User: What is the target?

Model: It is an archaeal dCTP deaminase, or possibly one domain of it, and the binder is a 65-residue minibinder. All structures and binding effects here are computational predictions, not experimental measurements.

User: These are the sequences.

Target: MLDSLRTGEIKLEPSDLSSCLNPAGYDLRCSKTVVLKPKQYELVATLETVELGLNVAAFLHIRSSLAREGVIGSFAVVDPGFRGQLTLNIHNVSEKEITLKEGERIVQIVFHSLGSAAKKGYNGSYQNSKGIVSSRRNKQ

Starting binder: MDEEKFELFMDDLRASVEAMKKYGFTEEQREEVFEKDLENFDDLFGPDEEARQEVIDEPLEFFNN

Modelled complex:
């Protein structure tokens, strides 16, 4: 992972390698404090902007401490060529209120080098996202 | 077992498996991703051996077809 950051295949801004880097990946932080009521889902933006080259894909994994409290995410894949803050779909499936604090590490991103670069990078509605990006299907 | 919680987990797992096939993940890369997914299952659901076996079996079935 550290070598990929230095080669520019992966960019994380702002980054805090001393606090967030771990052997398997990088812990992305919550951009704003969010209160999750029991059984509620919310959209949560990462503090970091993530940029992937065409030869990299990534997966997100909720941190173990949050999973043990009953936090589950629907993250799927971060596609090659994606640029932006990530908007995470986070569910509190517990019976207790859970607060995610601004700057708190919430998900680990794990990067995977691809044997062949993706033919087309991500160019969807959320490219270059900043903050929490709501659904764009209902805007009038 | 909270079935809605399990289906949320399984839907994300299925999406990740589809992505790994799409981007040509190696067997070693798939095993790495799957190991993290299984740790996440254990954190969320605790000891449920029958449900855990479904999580193990899903990627095998997908990649063998």
């Amino acid at each position: 992972m550290l070598d990929s950051l230095r080669t520019g295949e992966i960019k994380l801004e702002p980054s805090d390698l001393s606090s967030c880097l771990n052997p398997a990946g990088y812990d992305l932080r919550c951009s704003k404090t969010v209160v999750l009521k029991p059984k509620q889902y919310e959209l949560v933006a990462t503090l970091e902007t993530v940029e992937l080259g065409l030869n990299v894909a990534a997966f997100l994994h909720i941190r173990s401490s949050l999973a043990r409290e009953g936090v589950i995410g629907s993250f799927a894949v971060v596609d090659p060529g994606f640029r932006g803050q990530l908007t995470l779909n986070i569910h509190n499936v517990s019976e207790k209120e859970i607060t995610l604090k601004e700057g708190e590490r919430i998900v680990q991103i794990v990067f995977h080098s691809l044997g062949s670069a993706a033919k087309k990078g991500y160019n969807g509605s959320y490219q270059n996202s900043k903050g929490i990006v709501s659904s764009r299907r209902n805007k009038q | 077992m909270d079935e809605e919680k399990f289906e949320l987990f399984m839907d994300d797992l299925r999406a990740s498996v589809e992505a790994m096939k799409k981007y040509g993940f190696t067997e070693e890369q798939r095993e790495e991703v799957f190991e993290k997914d299984l740790e996440n299952f254990d954190d969320l659901f605790g000891p449920d051996e029958e449900a855990r076996q479904e999580v193990i079996d899903e990627p095998l079935e997908f990649f063998n077809n």

What does the site look like?

Model: The target presents strands carrying F59, H61, I72 and H112, a loop running through F75, A76, V77 and D79, and a helical edge with A67 and R68. The binder lays two helices across them. Each variant is compared with the parent, meaning the best design so far.

User: Do the binder swaps A19R and M20L reduce predicted binding to the target?

Model: Yes, predicted binding falls sharply, so the parent stays. In the first helix, A19 rests on the target's F59 and V77, and M20 on F59. The variant has no reliable pose. A long, charged arginine may fit poorly on this nonpolar patch, but the swaps aren't tested separately.

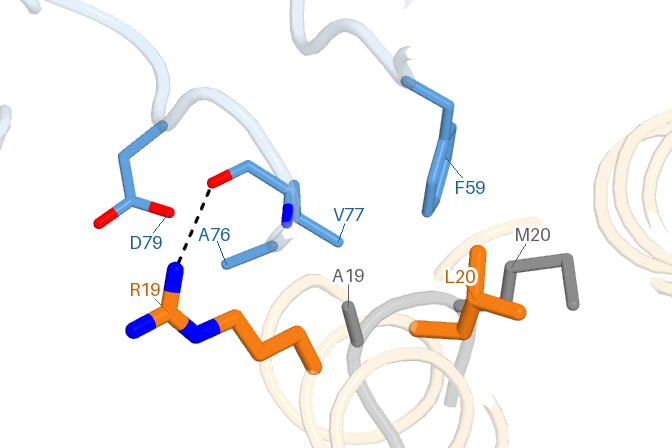
A19R and M20L near F59 and V77, with old side chains gray, new ones orange and target residues blue. Throughout, dashed lines are the polar contacts of just the one model drawn; the text follows the consensus of the predictions, so the two can differ.

User: True or false: K22Y, Y23E and F25N would boost computed affinity.

Model: False; predicted affinity drops steeply, with no dependable pose. K22 only grazes the target, but Y23 hydrogen-bonds to its D79 and covers P80 and L114, while F25 lies against A57, F59, H112 and L114. Losing both rings and putting an acid near D79 are plausible causes.

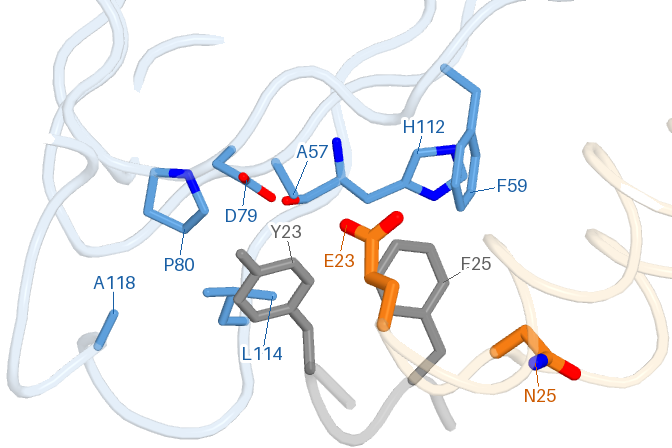
Y23E and F25N with the target's F59, D79, P80 and L114.

User: Categorise the predicted effect of D12Q with F25L: affinity-enhancing, affinity-reducing or affinity-neutral.

Model: Affinity-enhancing in the prediction, so this becomes the parent. D12 touches the target's S74 and hydrogen-bonds to the backbone of F75 and A76; Q12 keeps just the F75 bond. The smaller loop residue L25 retains only F59, and the binder's Y23 gains A57. Contacts alone don't explain the gain, though removing a charge beside the target's backbone may help.

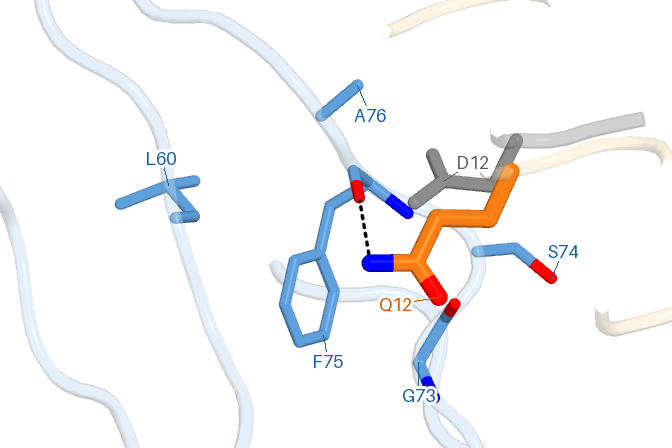
D12Q beside the target's S74, F75 and A76.

User: Is D37N bad news for modelled binding?

Model: No, it is predicted to be neither good nor bad, and the parent stays. Acid or amide, this second-helix residue only brushes the target's H61, so its charge seems to matter little.

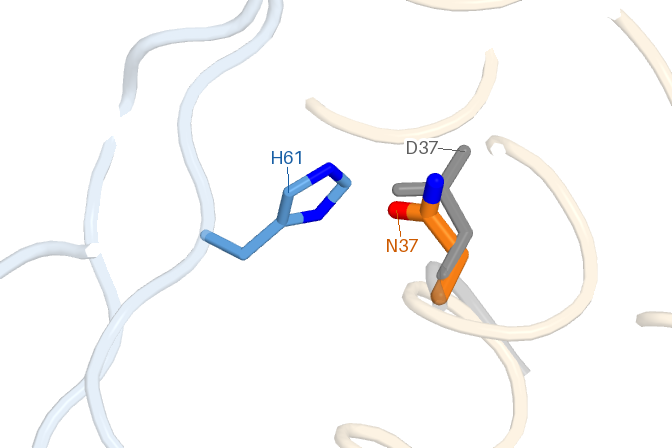
D37N next to the target's H61.

User: Is the Q12F variant predicted to bind less well than the parent?

Model: No, comparable binding is predicted, and Q12 is kept. Phenylalanine gives up the hydrogen bond to the target's F75 backbone and leans on A76 instead. Nonpolar contact may make up for the bond.

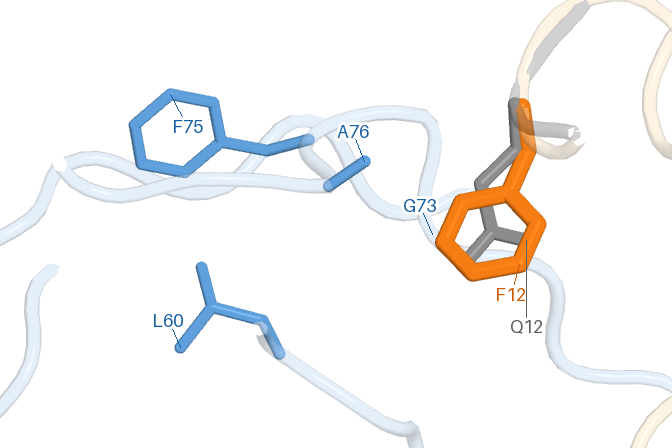
Q12F near the target's F75 and A76.

User: Is the variant with A19P, Q29M and L44I an improvement or a regression?

Model: A large predicted regression, with no trustworthy pose. The parent's A19 sits on the target's F59 and V77, Q29 hydrogen-bonds to the S113 backbone, and L44 meets A67 and I72. Proline tends to break helices, making it a likely suspect, but methionine also cannot form glutamine's bond.

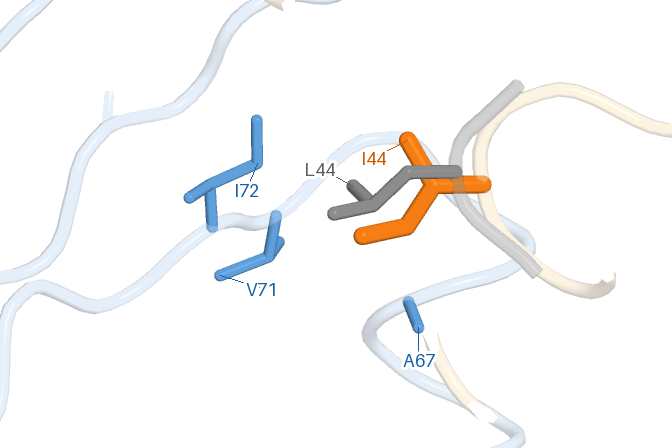
L44I among the target's A67, V71 and I72.

User: Does K5A reduce computed binding?

Model: No, it increases predicted binding and joins the parent. Both lysine and alanine touch the target's V93. Elsewhere, the binder's D37 gains a hydrogen bond to H61, and N40 one to the I62 backbone. A small, helix-friendly residue may let the binder settle better.

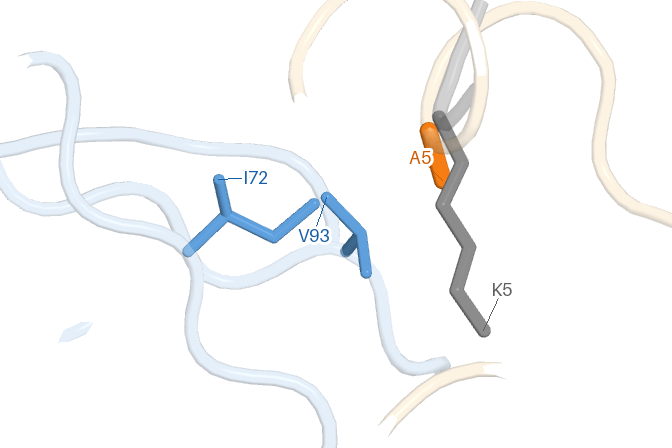
K5A beside the target's I72 and V93.

User: True or false: S16Y, V17L and N40T would raise modelled affinity.

Model: True, predicted affinity goes up, and all three are carried forward. S16 hardly reaches the target, whereas Y16 spreads across its F59, L60, F75 and A76 and hydrogen-bonds to the L60 backbone. Position 17 has no lasting contact either way, and T40 loses the I62 bond. Tyrosine filling unused space is the likeliest explanation, though it isn't isolated.

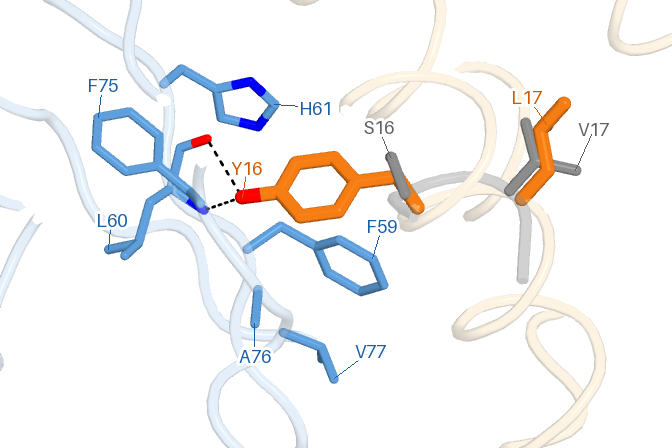
S16Y and V17L with the target's F59, L60, F75 and A76.

User: How would you categorise Y16A with Q29E?

Model: As affinity-reducing, by prediction, so the parent stands. A16 reaches only the target's F59, giving up tyrosine's wider coverage and backbone bond. E29 loses the hold Q29 has on H112 and the S113 backbone; a charged glutamate cannot donate a hydrogen bond. Either loss could contribute.

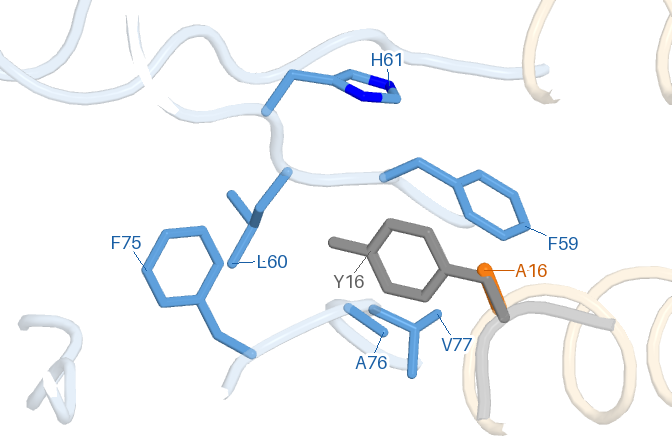
Y16A facing the target's F59, L60, F75 and A76.

User: Are Q12W and V33F bad news for the binder?

Model: Yes, modelled binding is weaker. W12 presses on the target's F75, which Q12 now only skims, and F33 keeps F59 while trading H112 for H61. Meanwhile the binder's L8 loses I72, and Y16 shifts from L60 toward V77. The added bulk may displace neighbouring contacts.

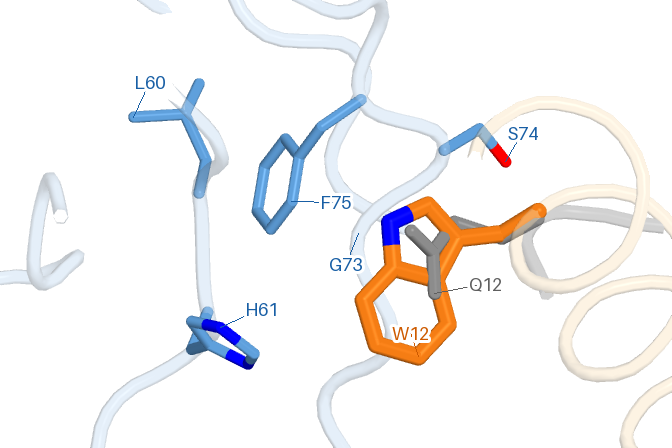
Q12W by the target's G73, S74 and F75.

User: Is weaker binding predicted with L8S, A19F and T40I?

Model: Yes, much weaker binding is predicted. L8 nestles against the target's I72 and H91, which serine largely abandons. I40 gains contact with I62 and A67. F19 meets the same F59 and V77 as alanine, but the binder's Y16 stops packing against L60 and F75, suggesting crowding.

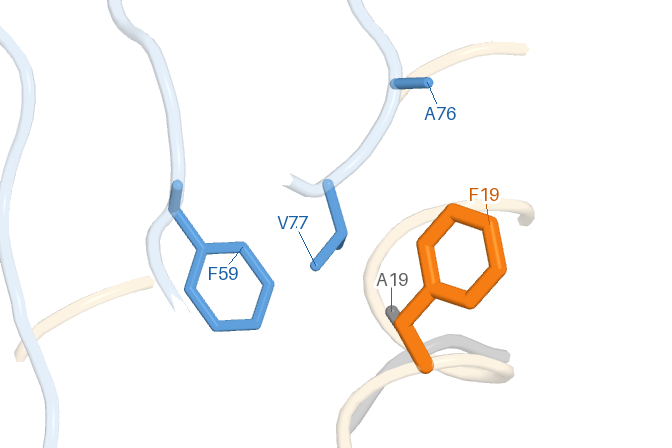
A19F against the target's F59, A76 and V77.

User: Is E32N an improvement or a regression?

Model: Neither; it is computed to perform on par, and E32 stays. Both side chains lie against the target's H112, so that contact apparently needs no negative charge.

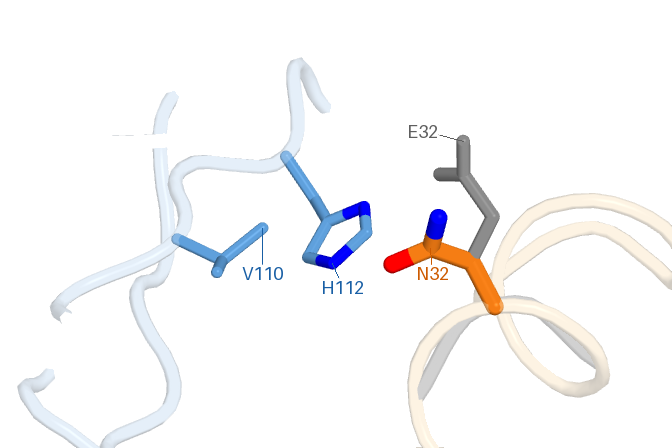
E32N near the target's V110 and H112.

User: Do Y23F, D37H and L44K reduce modelled binding?

Model: Yes, they reduce predicted binding. F23 keeps tyrosine's packing but lacks the hydroxyl that bonds to the target's D79. H37 loses the hydrogen bond to H61. K44 leaves A67 for V93 and brings a charge alongside nonpolar I72. The cost can't be assigned to one swap.

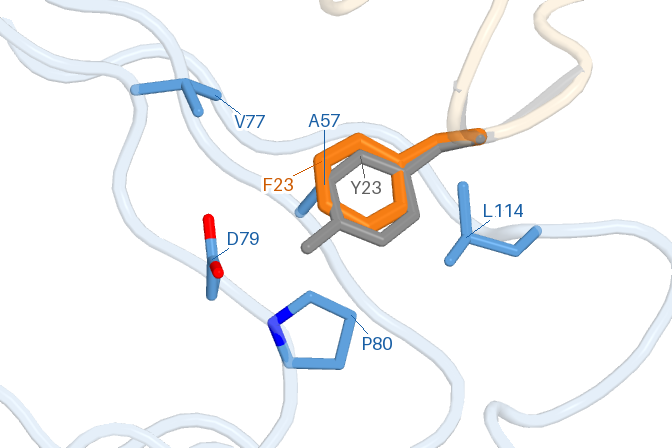
Y23F with the target's V77, D79, P80 and L114.

User: True or false: Y16H with E32H would boost computed affinity.

Model: False; predicted affinity stays level, leaving the parent in place. H16 covers less than tyrosine, but still touches the target's F59 and A76 and hydrogen-bonds to the backbone of L60 and A76. H32 keeps the H112 contact. Another ring capable of hydrogen bonding seems able to serve at 16.

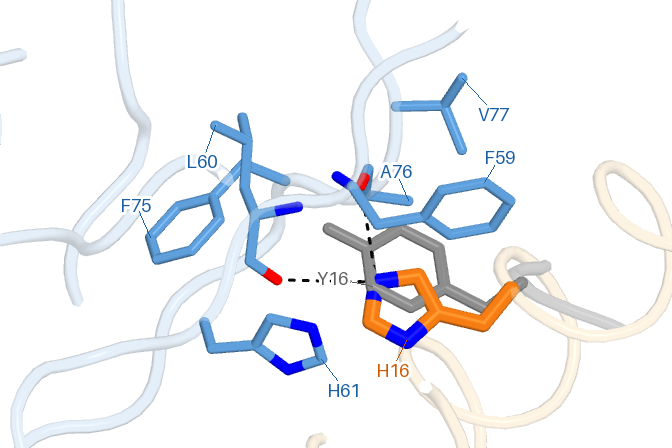
Y16H among the target's F59, L60 and A76.

User: Which category fits Y16I with M20I?

Model: Affinity-reducing, according to the prediction. I16 touches the target's F59 and A76 but loses L60, F75 and the backbone bond. I20 meets F59 as methionine does. Hydrophobicity alone may be insufficient at 16, although two beta-branched residues could also strain the helix.

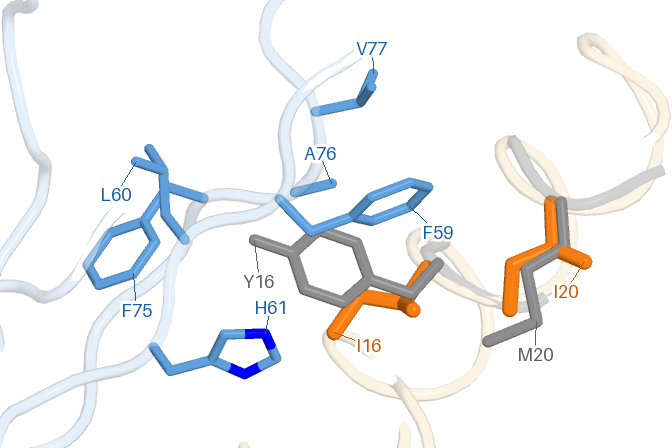
Y16I and M20I beside the target's F59, L60 and A76.

User: Are Q12I, M20Y and L25I bad news?

Model: Yes, very bad news for predicted binding. I12 picks up the target's S74, and Y20 and I25 still touch F59. However, the binder's V33 loses F59 and E32 loses H112. Reshaping the cluster around F59 may push the second helix away.

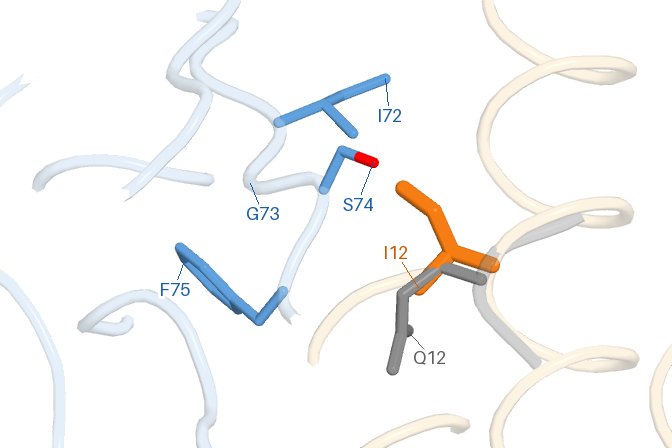
Q12I near the target's G73, S74 and F75.

User: Is the variant with K36L and D37Q predicted to bind less well than the parent?

Model: No, similar binding is expected, and neither swap is adopted. L36 stays against the target's H61 but loses V110 and lysine's hydrogen bond to Q108. Q37 keeps the H61 bond and adds packing there. The Q108 bond may be dispensable, or its loss offset.

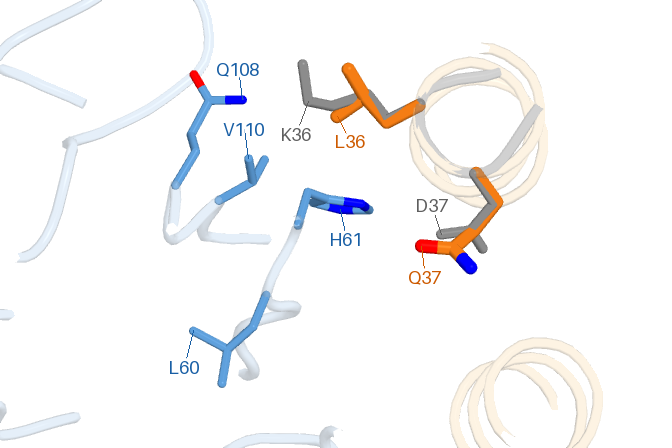
K36L and D37Q with the target's H61, Q108 and V110.

User: Is L8I with K36L an improvement or a regression?

Model: Neither; the prediction puts it level, so the parent remains. I8 preserves leucine's contacts with the target's I72 and H91, as suits a similar nonpolar side chain. L36 again keeps only H61, this time without Q37, which suggests the Q108 bond adds little.

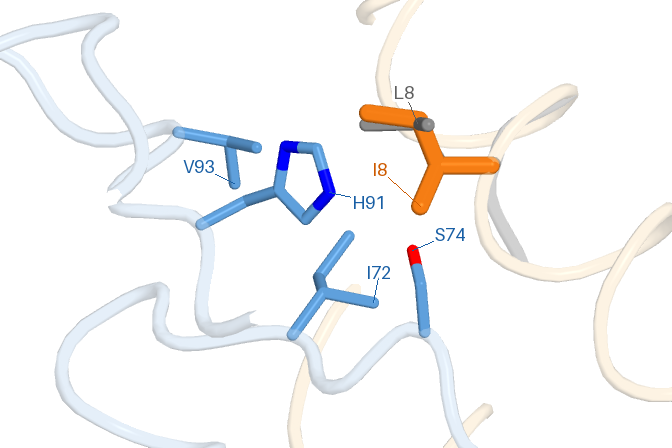
L8I beside the target's I72 and H91.

User: Does D37V reduce computed binding?

Model: No, predicted binding holds, and the parent is unchanged. Valine cannot hydrogen-bond to the target's H61 and scarcely reaches it. A few packing contacts elsewhere also lapse without evident cost. Like D37N, this suggests a tolerant position.

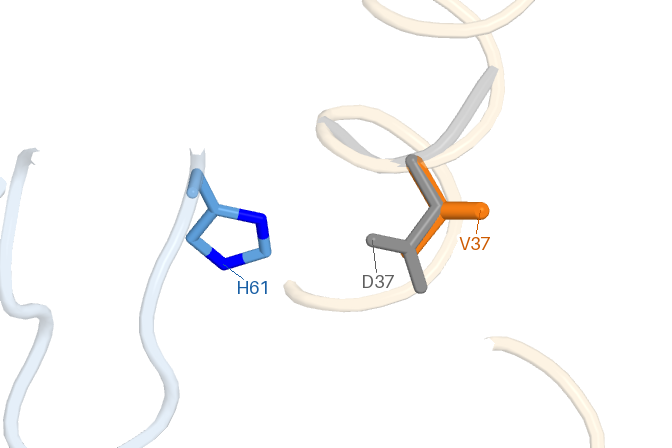
D37V next to the target's H61.

User: Which design is best overall?

Model: The one carrying K5A, D12Q, S16Y, V17L, F25L and N40T. It is predicted to bind far better than the start, and its modelled interface is confident.

Final binder: MDEEAFELFMDQLRAYLEAMKKYGLTEEQREEVFEKDLETFDDLFGPDEEARQEVIDEPLEFFNN

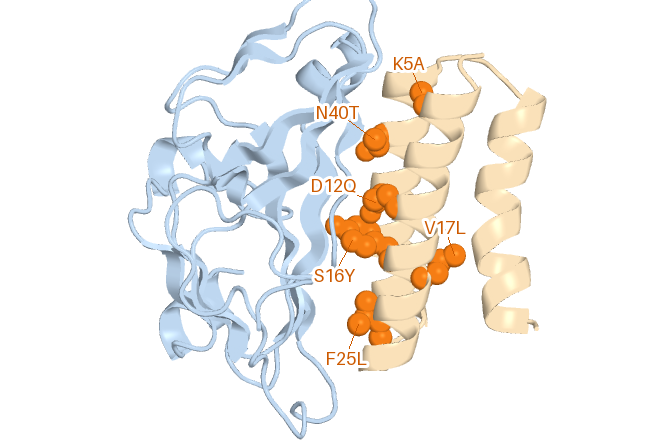
The final complex, with the target pale blue, the binder pale orange and side chains that differ from the start as orange spheres.

User: What does this target want from a binder?

Model: The predictions favor a close nonpolar fit around the target's F59, supplied by the binder's A19, M20, L25 and V33. At binder position 16 they favor a ring that can hydrogen-bond to the target's L60 backbone, either tyrosine or histidine. They also favor alanine over lysine at 5, and leucine or isoleucine at 8 against the target's I72 and H91.

The best design keeps the binder's Y23 bonded to the target's D79, Q29 bonded to the S113 backbone, and L44 against I72. Its salt bridges, from binder D2 to target K39 and binder D43 to target R68, are untested. Binder positions 32, 36 and 37 tolerate substitution, and 12 accepts glutamine or phenylalanine.

The predictions disfavor bulk, charge or proline at 19, larger rings at 20 or 33, alanine or isoleucine at 16, and polar replacements at 8, 25 or 44. Those warnings come from combined swaps, so the blame on any single residue remains an inference.